# Designing a minibinder against UPF0102 protein Noca_3248

This site on UPF0102 protein Noca_3248, from Nocardioides sp., poses a mixed chemical problem. A helix rich in alanine and other nonpolar residues lies near several arginines, so a binder has to cover a greasy surface while accommodating long, flexible, positively charged side chains.

Target sequence: MTSSAAAAIKQALGAYGETLAARHLVGQGMVLLERNWRCEAGEIDLVLRDGDVLVVCEVKTRSSLRYGTPHEAVTDIKVARLRRLASRWVQDRGVAVRDIRIDLVGIVRPRRGSSVVDHVRGIG

Starting binder: MEELKRKLLKLMRKIGGKLFYKEFAEEGEEVDEEDYDNFLNEEEKKEFVDSMNEELLKKAIEIYEENQ

The two are predicted to dock like this:
């Protein structure tokens, strides 16, 4: 049962990946509204505003040079869940939005070199 | 909070990337532990530290101190 230290390191890397993702999205002109919002139904990594559109962004951070992109893990079930969470966030905050968009940001942090940011707008 | 960030940053400079070794190494991947010593450059170390809340900072410091 030595998983507590491993979990903390994984959480720290995830937080770093979310910071990189948020920076990328803000650099694209979005406004970060909330990070790591949680309710009984789940968690949203990043909530942002892109003009009049609410953007809910899932962030996946990897250190591996393994094949596959964050995009290939997207399913209709996952998108539906994120849309339900986005609606819950809107209800909780009482914010008027025109539309909801789900984005995915993949961060690959290799052992050497710079992080790679892979942003897929409007998944599913 | 600034004191915790400074403390962790000093520990990361001292121990390097050794704590990431097992969490980043993929199965079948050839890993040189010295490659992890330079895993994050100075700017990246600061960003990594700045990404953590107080709870994570304390946990990370404990882990690094246990591995000195």
């Amino acid at each position: 049962m030595t998983s507590s230290a491993a979990a903390a390191i994984k959480q720290a890397l995830g937080a770093y990946g979310e910071t990189l993702a948020a920076r990328h999205l803000v650099g694209q002109g979005m406004v970060l509204l909330e990070r790591n919002w949680r309710c009984e139904a789940g968690e949203i990594d990043l909530v942002l505003r892109d003009g009049d559109v609410l953007v809910v962004c899932e962030v996946k951070t990897r250190s591996s040079l393994r094949y596959g992109t964050p995009h290939e893990a997207v399913t209709d079930i996952k998108v539906a869940r994120l849309r339900r969470l986005a609606s819950r966030w809107v209800q909780d905050r009482g914010v008027a939005v025109r539309d909801i968009r789900i984005d995915l940001v993949g961060i690959v942090r290799p052992r050497r070199g710079s992080s790679v940011v892979d942003h897929v707008r409007g998944i599913g | 909070m600034e004191e915790l960030k400074r403390k962790l940053l000093k520990l990361m400079r001292k121990i390097g990337g050794k704590l990431f070794y097992k969490e980043f190494a993929e199965e079948g991947e050839e890993v040189d532990e010295e490659d992890y010593d330079n895993f994050l450059n100075e700017e990246e170390k600061k960003e990594f530290v700045d990404s953590m809340n107080e709870e994570l900072l304390k946990k990370a410091i404990e882990i690094y101190e246990e591995n000195q």

All structures and outcomes here are computed rather than measured, and real binding may differ. Each candidate is built on the current lead, initially the starting binder, and compared with it. Mutations are always in the binder, and target residues are identified as such.

## Phenylalanine in place of Glu23, arginine in place of Glu26, glycine in place of Phe39

This candidate is predicted to bind worse. In the lead, Glu23 lies against target Ala6 and Ile9, Glu26 only grazes the target, and Phe39 rests on target Arg109 with a backbone hydrogen bond. Glycine removes that ring and may loosen its helix, but the new complex is too uncertain to assign a cause.

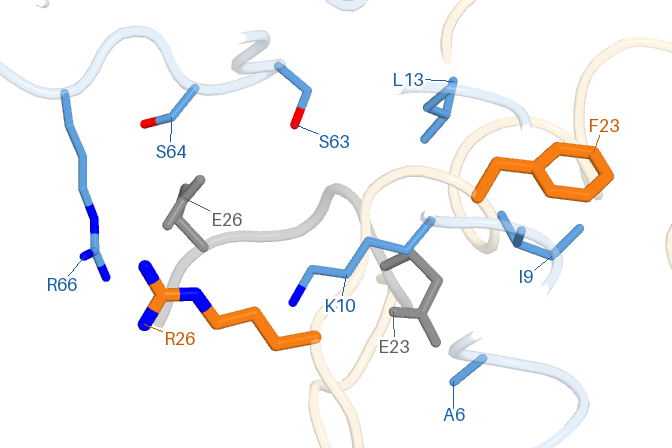
Phenylalanine in place of Glu23 and arginine in place of Glu26, overlaid on the lead's pose, with old side chains gray, new ones orange and target residues, including Ala6, Ile9 and Ser63, blue. Only one of the repeated predictions is pictured each time, with dashes for its possible hydrogen bonds; the text goes by what most predictions agree on, which may be fewer bonds.

## Methionine in place of Leu40, tyrosine in place of Glu47, aspartate in place of Ser51

These mutations are predicted to impair binding. Leu40 is peripheral, but Glu47 forms a salt bridge with target Arg23, and Ser51 hydrogen-bonds to target Thr19. No reliable pose emerges. Tyrosine cannot replace the salt bridge, and aspartate may be costly to bury against target Ala15 and Tyr16.

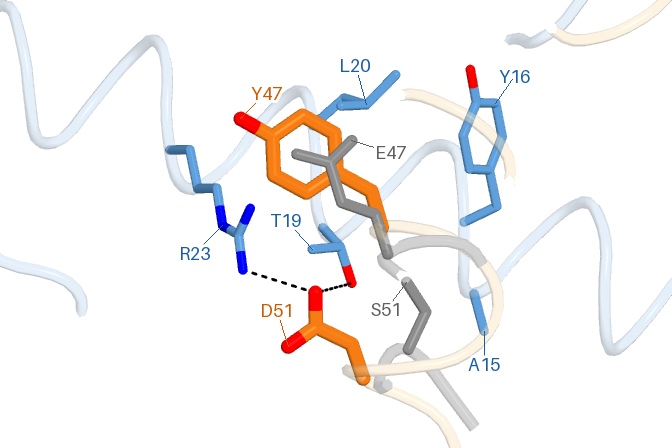
Aspartate in place of Ser51 and tyrosine in place of Glu47, near target Tyr16, Thr19 and Arg23.

## Leucine in place of Phe24, glutamine in place of Glu29, tyrosine in place of Asp35

The result is a poorer predicted binder, with no dependable placement. Phe24 originally touches target Leu13 and Ser63, while Glu29 and Asp35 pair with target Arg111 and Arg112, respectively. Removing both negative charges beside this basic loop is a plausible cause.

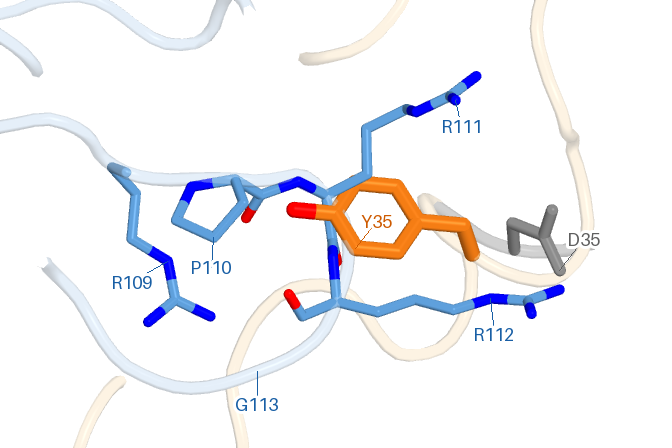
Tyrosine in place of Asp35, overlaid on the lead's pose beside target Arg111 and Arg112.

## Alanine in place of Glu23, leucine in place of Phe24, aspartate in place of Glu26

Predicted binding is about the same, so the lead stays. Ala23 keeps contact with target Ile9, and Leu24 meets target Leu13, Arg62 and Ser63. Asp26 has no lasting partner, and Glu30 loses its backbone hydrogen bond to target Arg111. Smaller nonpolar side chains appear adequate at positions 23 and 24.

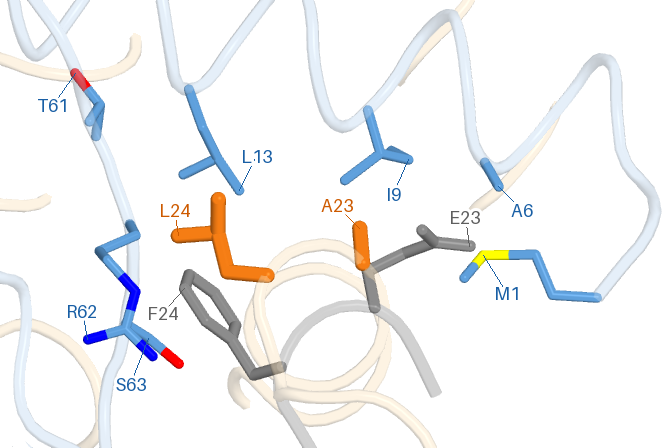
Leucine in place of Phe24 and alanine in place of Glu23, with target Ile9, Leu13 and Ser63.

## Methionine in place of Glu30, phenylalanine in place of Tyr36

This pair comes out behind in the prediction, and its binding geometry is unresolved. Glu30 reaches target Arg111 through a backbone hydrogen bond, which methionine could in principle keep, and Tyr36 has no consistent target contact. The contacts do not explain the result.

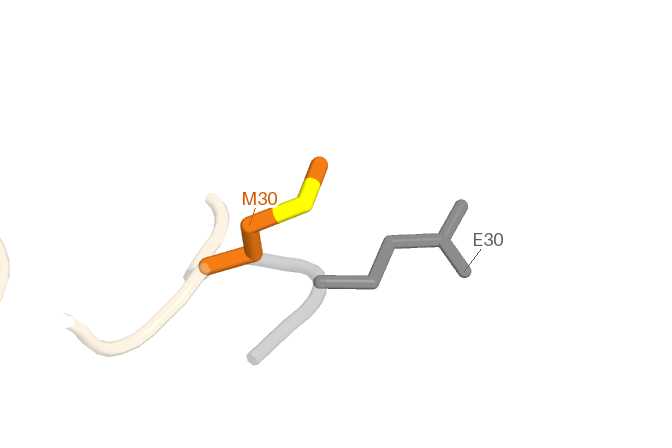
Methionine in place of Glu30, overlaid on the lead's pose, with no target residue near enough to show.

## Methionine in place of Phe20, arginine in place of Glu23

A weaker binder is expected. Phe20 covers target Ile9 and Leu13 in the lead, with Glu23 alongside. The new contacts are uncertain, but flexible methionine may cover that patch less well, and arginine brings positive charge near target Lys10.

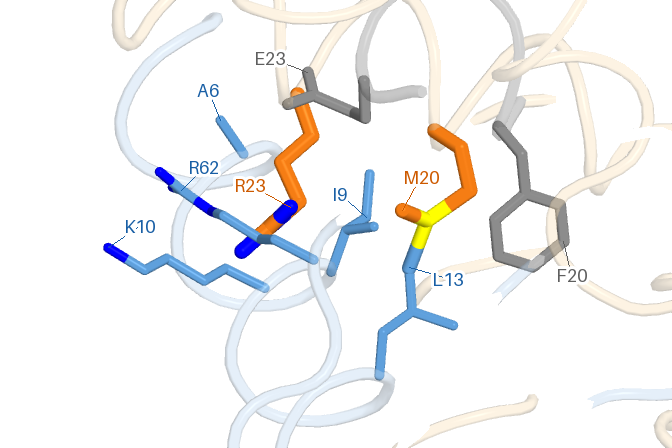
Arginine in place of Glu23 and methionine in place of Phe20, near target Ile9, Lys10 and Leu13.

## Methionine in place of Phe20, aspartate in place of Glu30, proline in place of Glu44

This combination is predicted to bind worse and cannot be placed reliably. It removes the Phe20 ring, shortens loop residue Glu30 and eliminates the charge that pairs Glu44 with target Arg109. Proline may also disturb its helix, so several explanations compete.

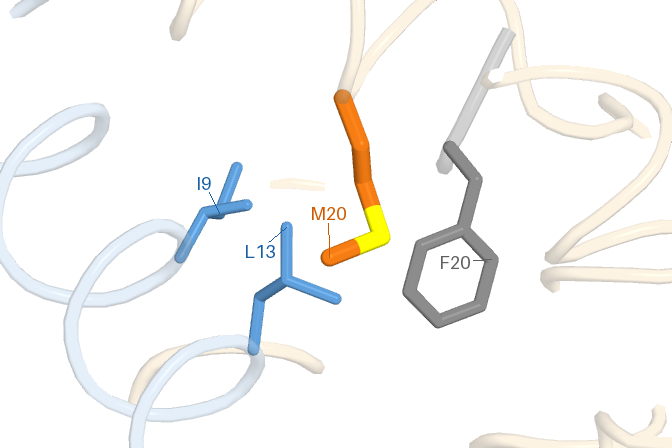
Methionine in place of Phe20, beside target Ile9 and Leu13.

## Tyrosine in place of both Phe20 and Phe48

Here the candidate falls far behind in the prediction. Both original rings touch target Leu13, with Phe20 also on target Ile9 and Phe48 on target Ala12 and Tyr16. Burying hydroxyls without hydrogen-bond partners would be costly, although there is no trustworthy pose to confirm this and neither mutation is tested alone.

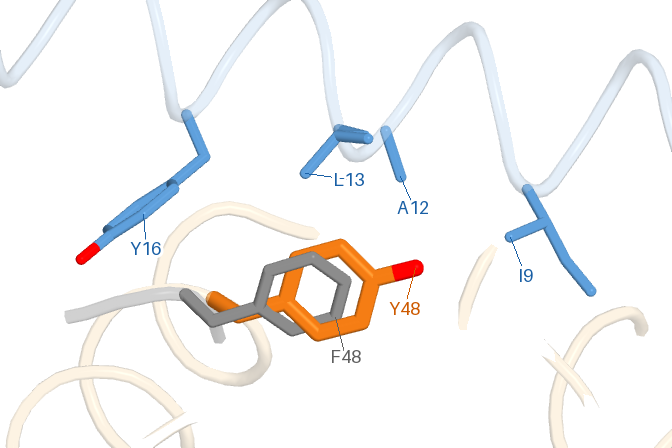
Tyrosine in place of Phe48, among target Ile9, Ala12, Leu13 and Tyr16.

## Phenylalanine in place of Glu44, tryptophan in place of Ser51

These aromatics are predicted to impair binding, leaving the arrangement in doubt. Phenylalanine cannot form the salt bridge to target Arg109, and tryptophan is probably too bulky where serine nestles against target Ala15, Tyr16 and Thr19.

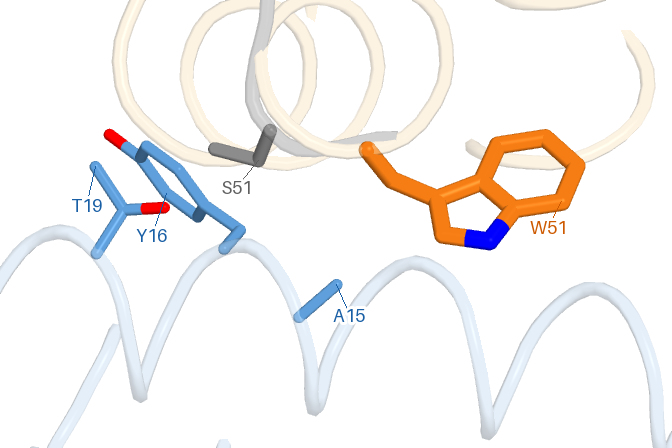
Tryptophan in place of Ser51, overlaid on the lead's pose at target Ala15, Tyr16 and Thr19.

## Isoleucine in place of Phe24, threonine in place of Glu44

This is a poorer predicted binder, without a settled pose. Isoleucine changes the shape facing target Leu13, and threonine removes the charge facing target Arg109. Both also branch next to the backbone, which tends to suit helices poorly.

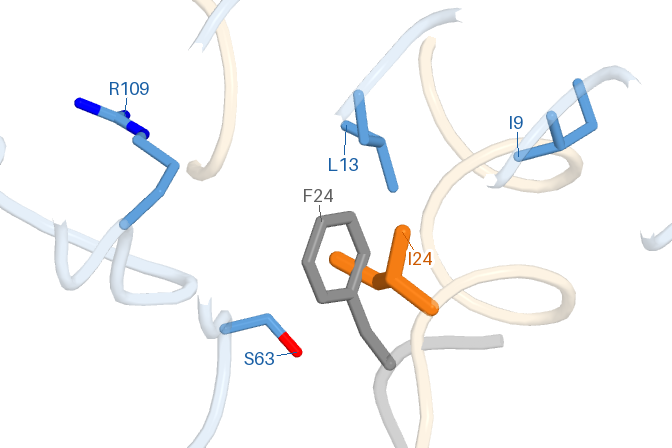
Isoleucine in place of Phe24, overlaid on the lead's pose near target Leu13 and Ser63.

## Lysine in place of Glu23, tryptophan in place of Glu44

Binding is expected to weaken. Glu23 normally lies on target Ala6 and Ile9, and Glu44 pairs with target Arg109. Their replacements cannot be located with confidence, but making the binder less negative plausibly reduces its attraction to this basic site.

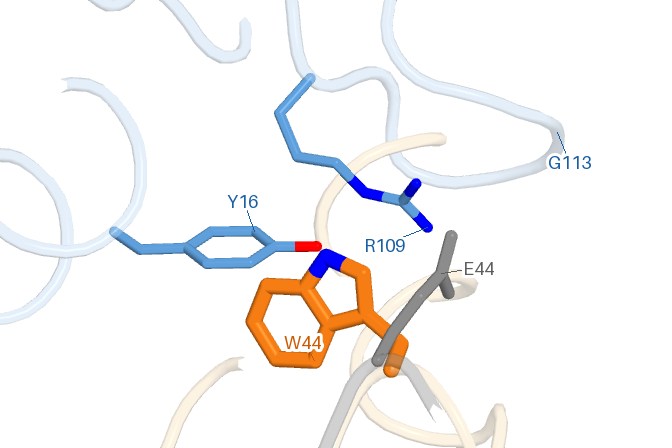
Tryptophan in place of Glu44, overlaid on the lead's pose near target Tyr16 and Arg109.

## Glutamine in place of Phe39, phenylalanine in place of Lys59

The prediction puts this candidate behind and gives no clear picture of the complex. Glutamine lacks the flat ring that Phe39 lays against target Arg109, while phenylalanine replaces a flexible lysine beside target Ala8. Either could be responsible.

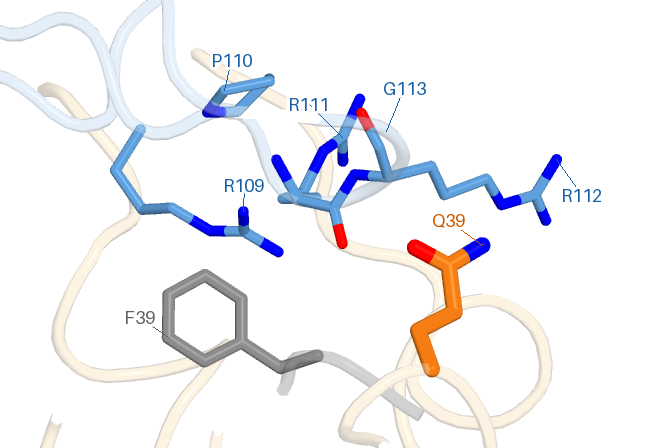
Glutamine in place of Phe39, overlaid on the lead's pose by target Arg109, Pro110 and Arg111.

## Methionine in place of Glu44, glycine in place of Glu47

This candidate is expected to be a weaker binder. Its pose is uncertain, but neither replacement can keep the salt bridges to target Arg109 and Arg23. Every candidate lacking Glu44 has fared worse, suggesting that its charge matters, though each carries other mutations.

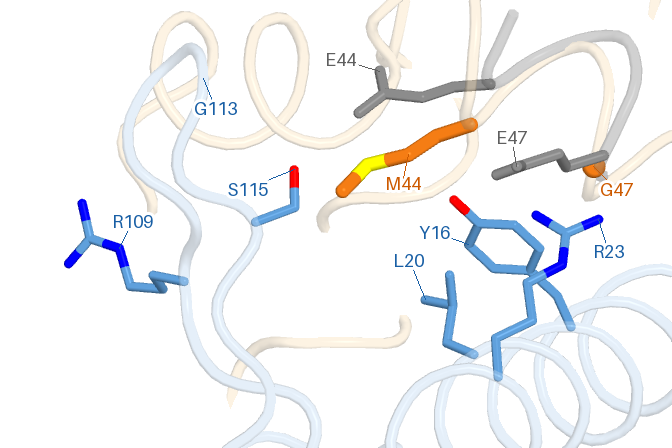
Methionine in place of Glu44 and glycine in place of Glu47, with target Tyr16, Arg23 and Arg109.

## Leucine in place of Glu23, tyrosine in place of Phe39

The prediction is roughly level with the lead, and neither mutation is kept. Leu23 retains target Ala6 and Ile9 and adds target Lys10. Tyr39 preserves the interactions with target Arg109, adds a hydrogen bond to its backbone and reaches target Pro110 and Arg111. Elsewhere, Glu27 pairs with target Lys10. Extra contacts evidently need not improve predicted binding.

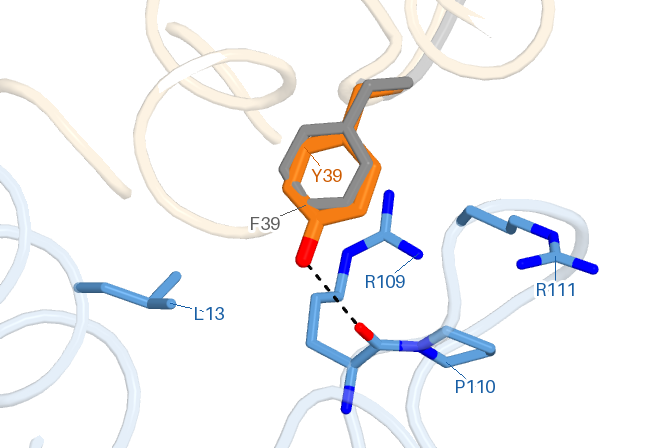
Tyrosine in place of Phe39, beside target Arg109, Pro110 and Arg111.

## Alanine in place of Glu23, isoleucine in place of Val31

Predicted binding is essentially unchanged, and the lead stands. Ala23 still touches target Ile9, while Ile31 loses valine's glancing contact with target Arg111. Lys22 picks up target Met1, perhaps offsetting contacts that Glu29 and Glu30 lose with target Arg111.

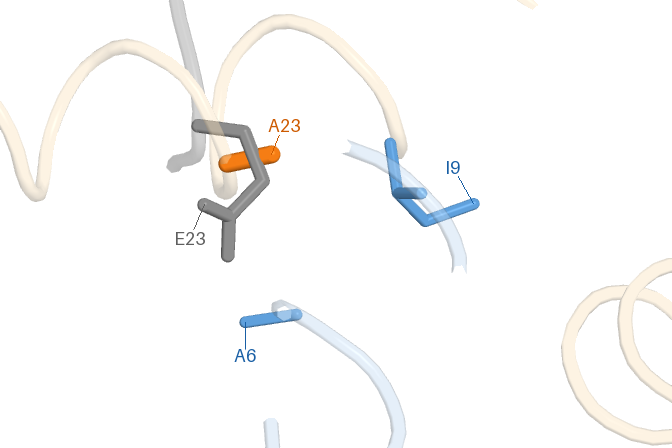
Alanine in place of Glu23, near target Ala6 and Ile9.

## Alanine in place of Glu23, leucine in place of Met52

This pair is predicted to improve binding, and the candidate becomes the current lead. Ala23 stays on target Ile9, which Leu19 now also touches, and Leu52 covers target Ala12 as methionine does. Glu29 no longer leans on target Arg111, nor Ser51 on target Ala15.

Ala23 has already appeared in neutral combinations, which hints at a role for Leu52 without isolating it. The less flexible leucine may hold the same contact more firmly.

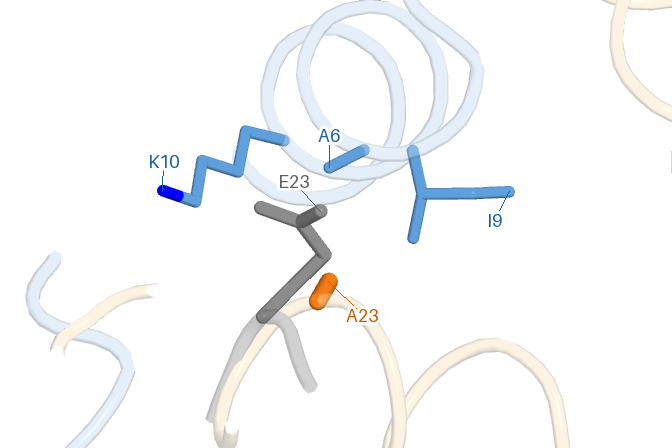
Alanine in place of Glu23, with target Ala6, Ile9 and Lys10.

## Leucine in place of Phe24, phenylalanine in place of Tyr64

Built on Ala23 and Leu52, this candidate comes out ahead in the prediction, and both mutations carry forward. Leu24 keeps phenylalanine's contacts with target Leu13 and Ser63. Tyr64 has no steady partner, whereas Phe64 reaches target Ile9, perhaps because a ring without a hydroxyl is easier to bury. Phe39 also shifts from target Arg111 toward target Leu13, and Glu44 gains a hydrogen bond to the backbone of target Ser115, so the benefit may be distributed.

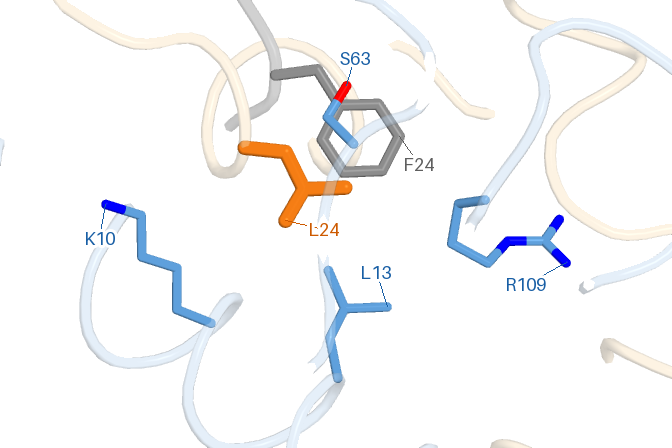
Leucine in place of Phe24, near target Lys10, Leu13 and Ser63.

## Valine in place of Leu19, threonine in place of Glu29, methionine in place of Leu56

This candidate is predicted to bind better and takes the lead. Position 19 moves from target Met1 to target Ile9. Glu29, by now only skimming target Ser63 and Arg66, gives way to a threonine against target Leu65. Met56 retains target Gln11 and extends to target Ala15.

Ser51 regains its hydrogen bond to target Thr19, while Glu44 loses the one to target Ser115. Broader nonpolar coverage could explain the gain, but no single mutation can be credited.

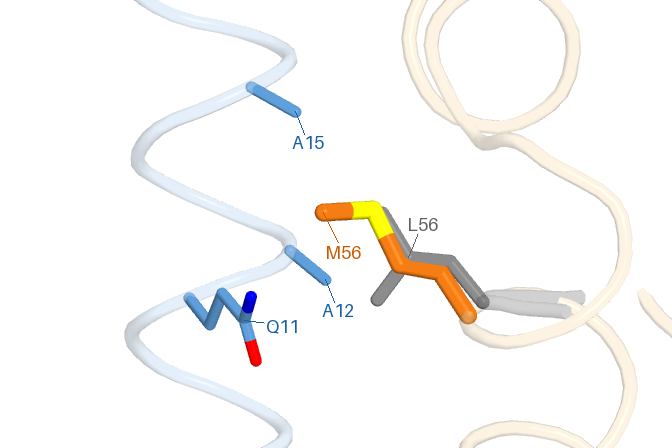
Methionine in place of Leu56, beside target Gln11, Ala12 and Ala15.

## What this target wants from a binder

The best design overall carries Val19, Ala23, Leu24, Thr29, Leu52, Met56 and Phe64. It is predicted to bind far better than the start, with a confidently modelled interface.

Final sequence: MEELKRKLLKLMRKIGGKVFYKALAEEGTEVDEEDYDNFLNEEEKKEFVDSLNEEMLKKAIEIFEENQ

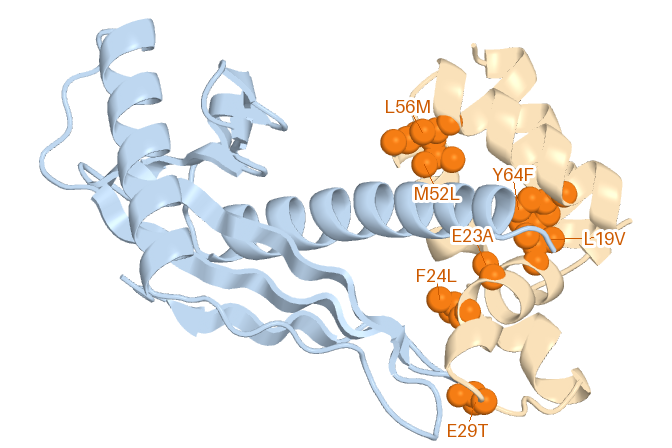
The final complex, with the target pale blue, the binder pale orange and side chains that differ from the start as orange spheres.

The predictions favor nonpolar cover along the target helix. Phe20 and Phe48 sit over target Ile9, Ala12, Leu13 and Tyr16, surrounded by Val19, Ala23, Leu24, Leu52, Met56 and Ile63. Phe64 belongs to a favored pair, although its target contact does not persist in the final model. Position 51 appears to suit a small, neutral side chain that can hydrogen-bond to target Thr19.

Around that patch, the predictions favor an aromatic ring at position 39 against target Arg109, and acids facing the arginines: Asp32 and Asp35 at target Arg111, Asp35 also at target Arg112, Glu44 at target Arg109 and Glu47 at target Arg23.

They disfavor combinations that remove those salt bridges or the rings at 20 and 39, put positive charge at 23, or put bulk or charge at 51. Hydroxyls on both Phe20 and Phe48 bring the largest predicted loss. Because the mutations come in groups, these preferences for individual positions remain inferences.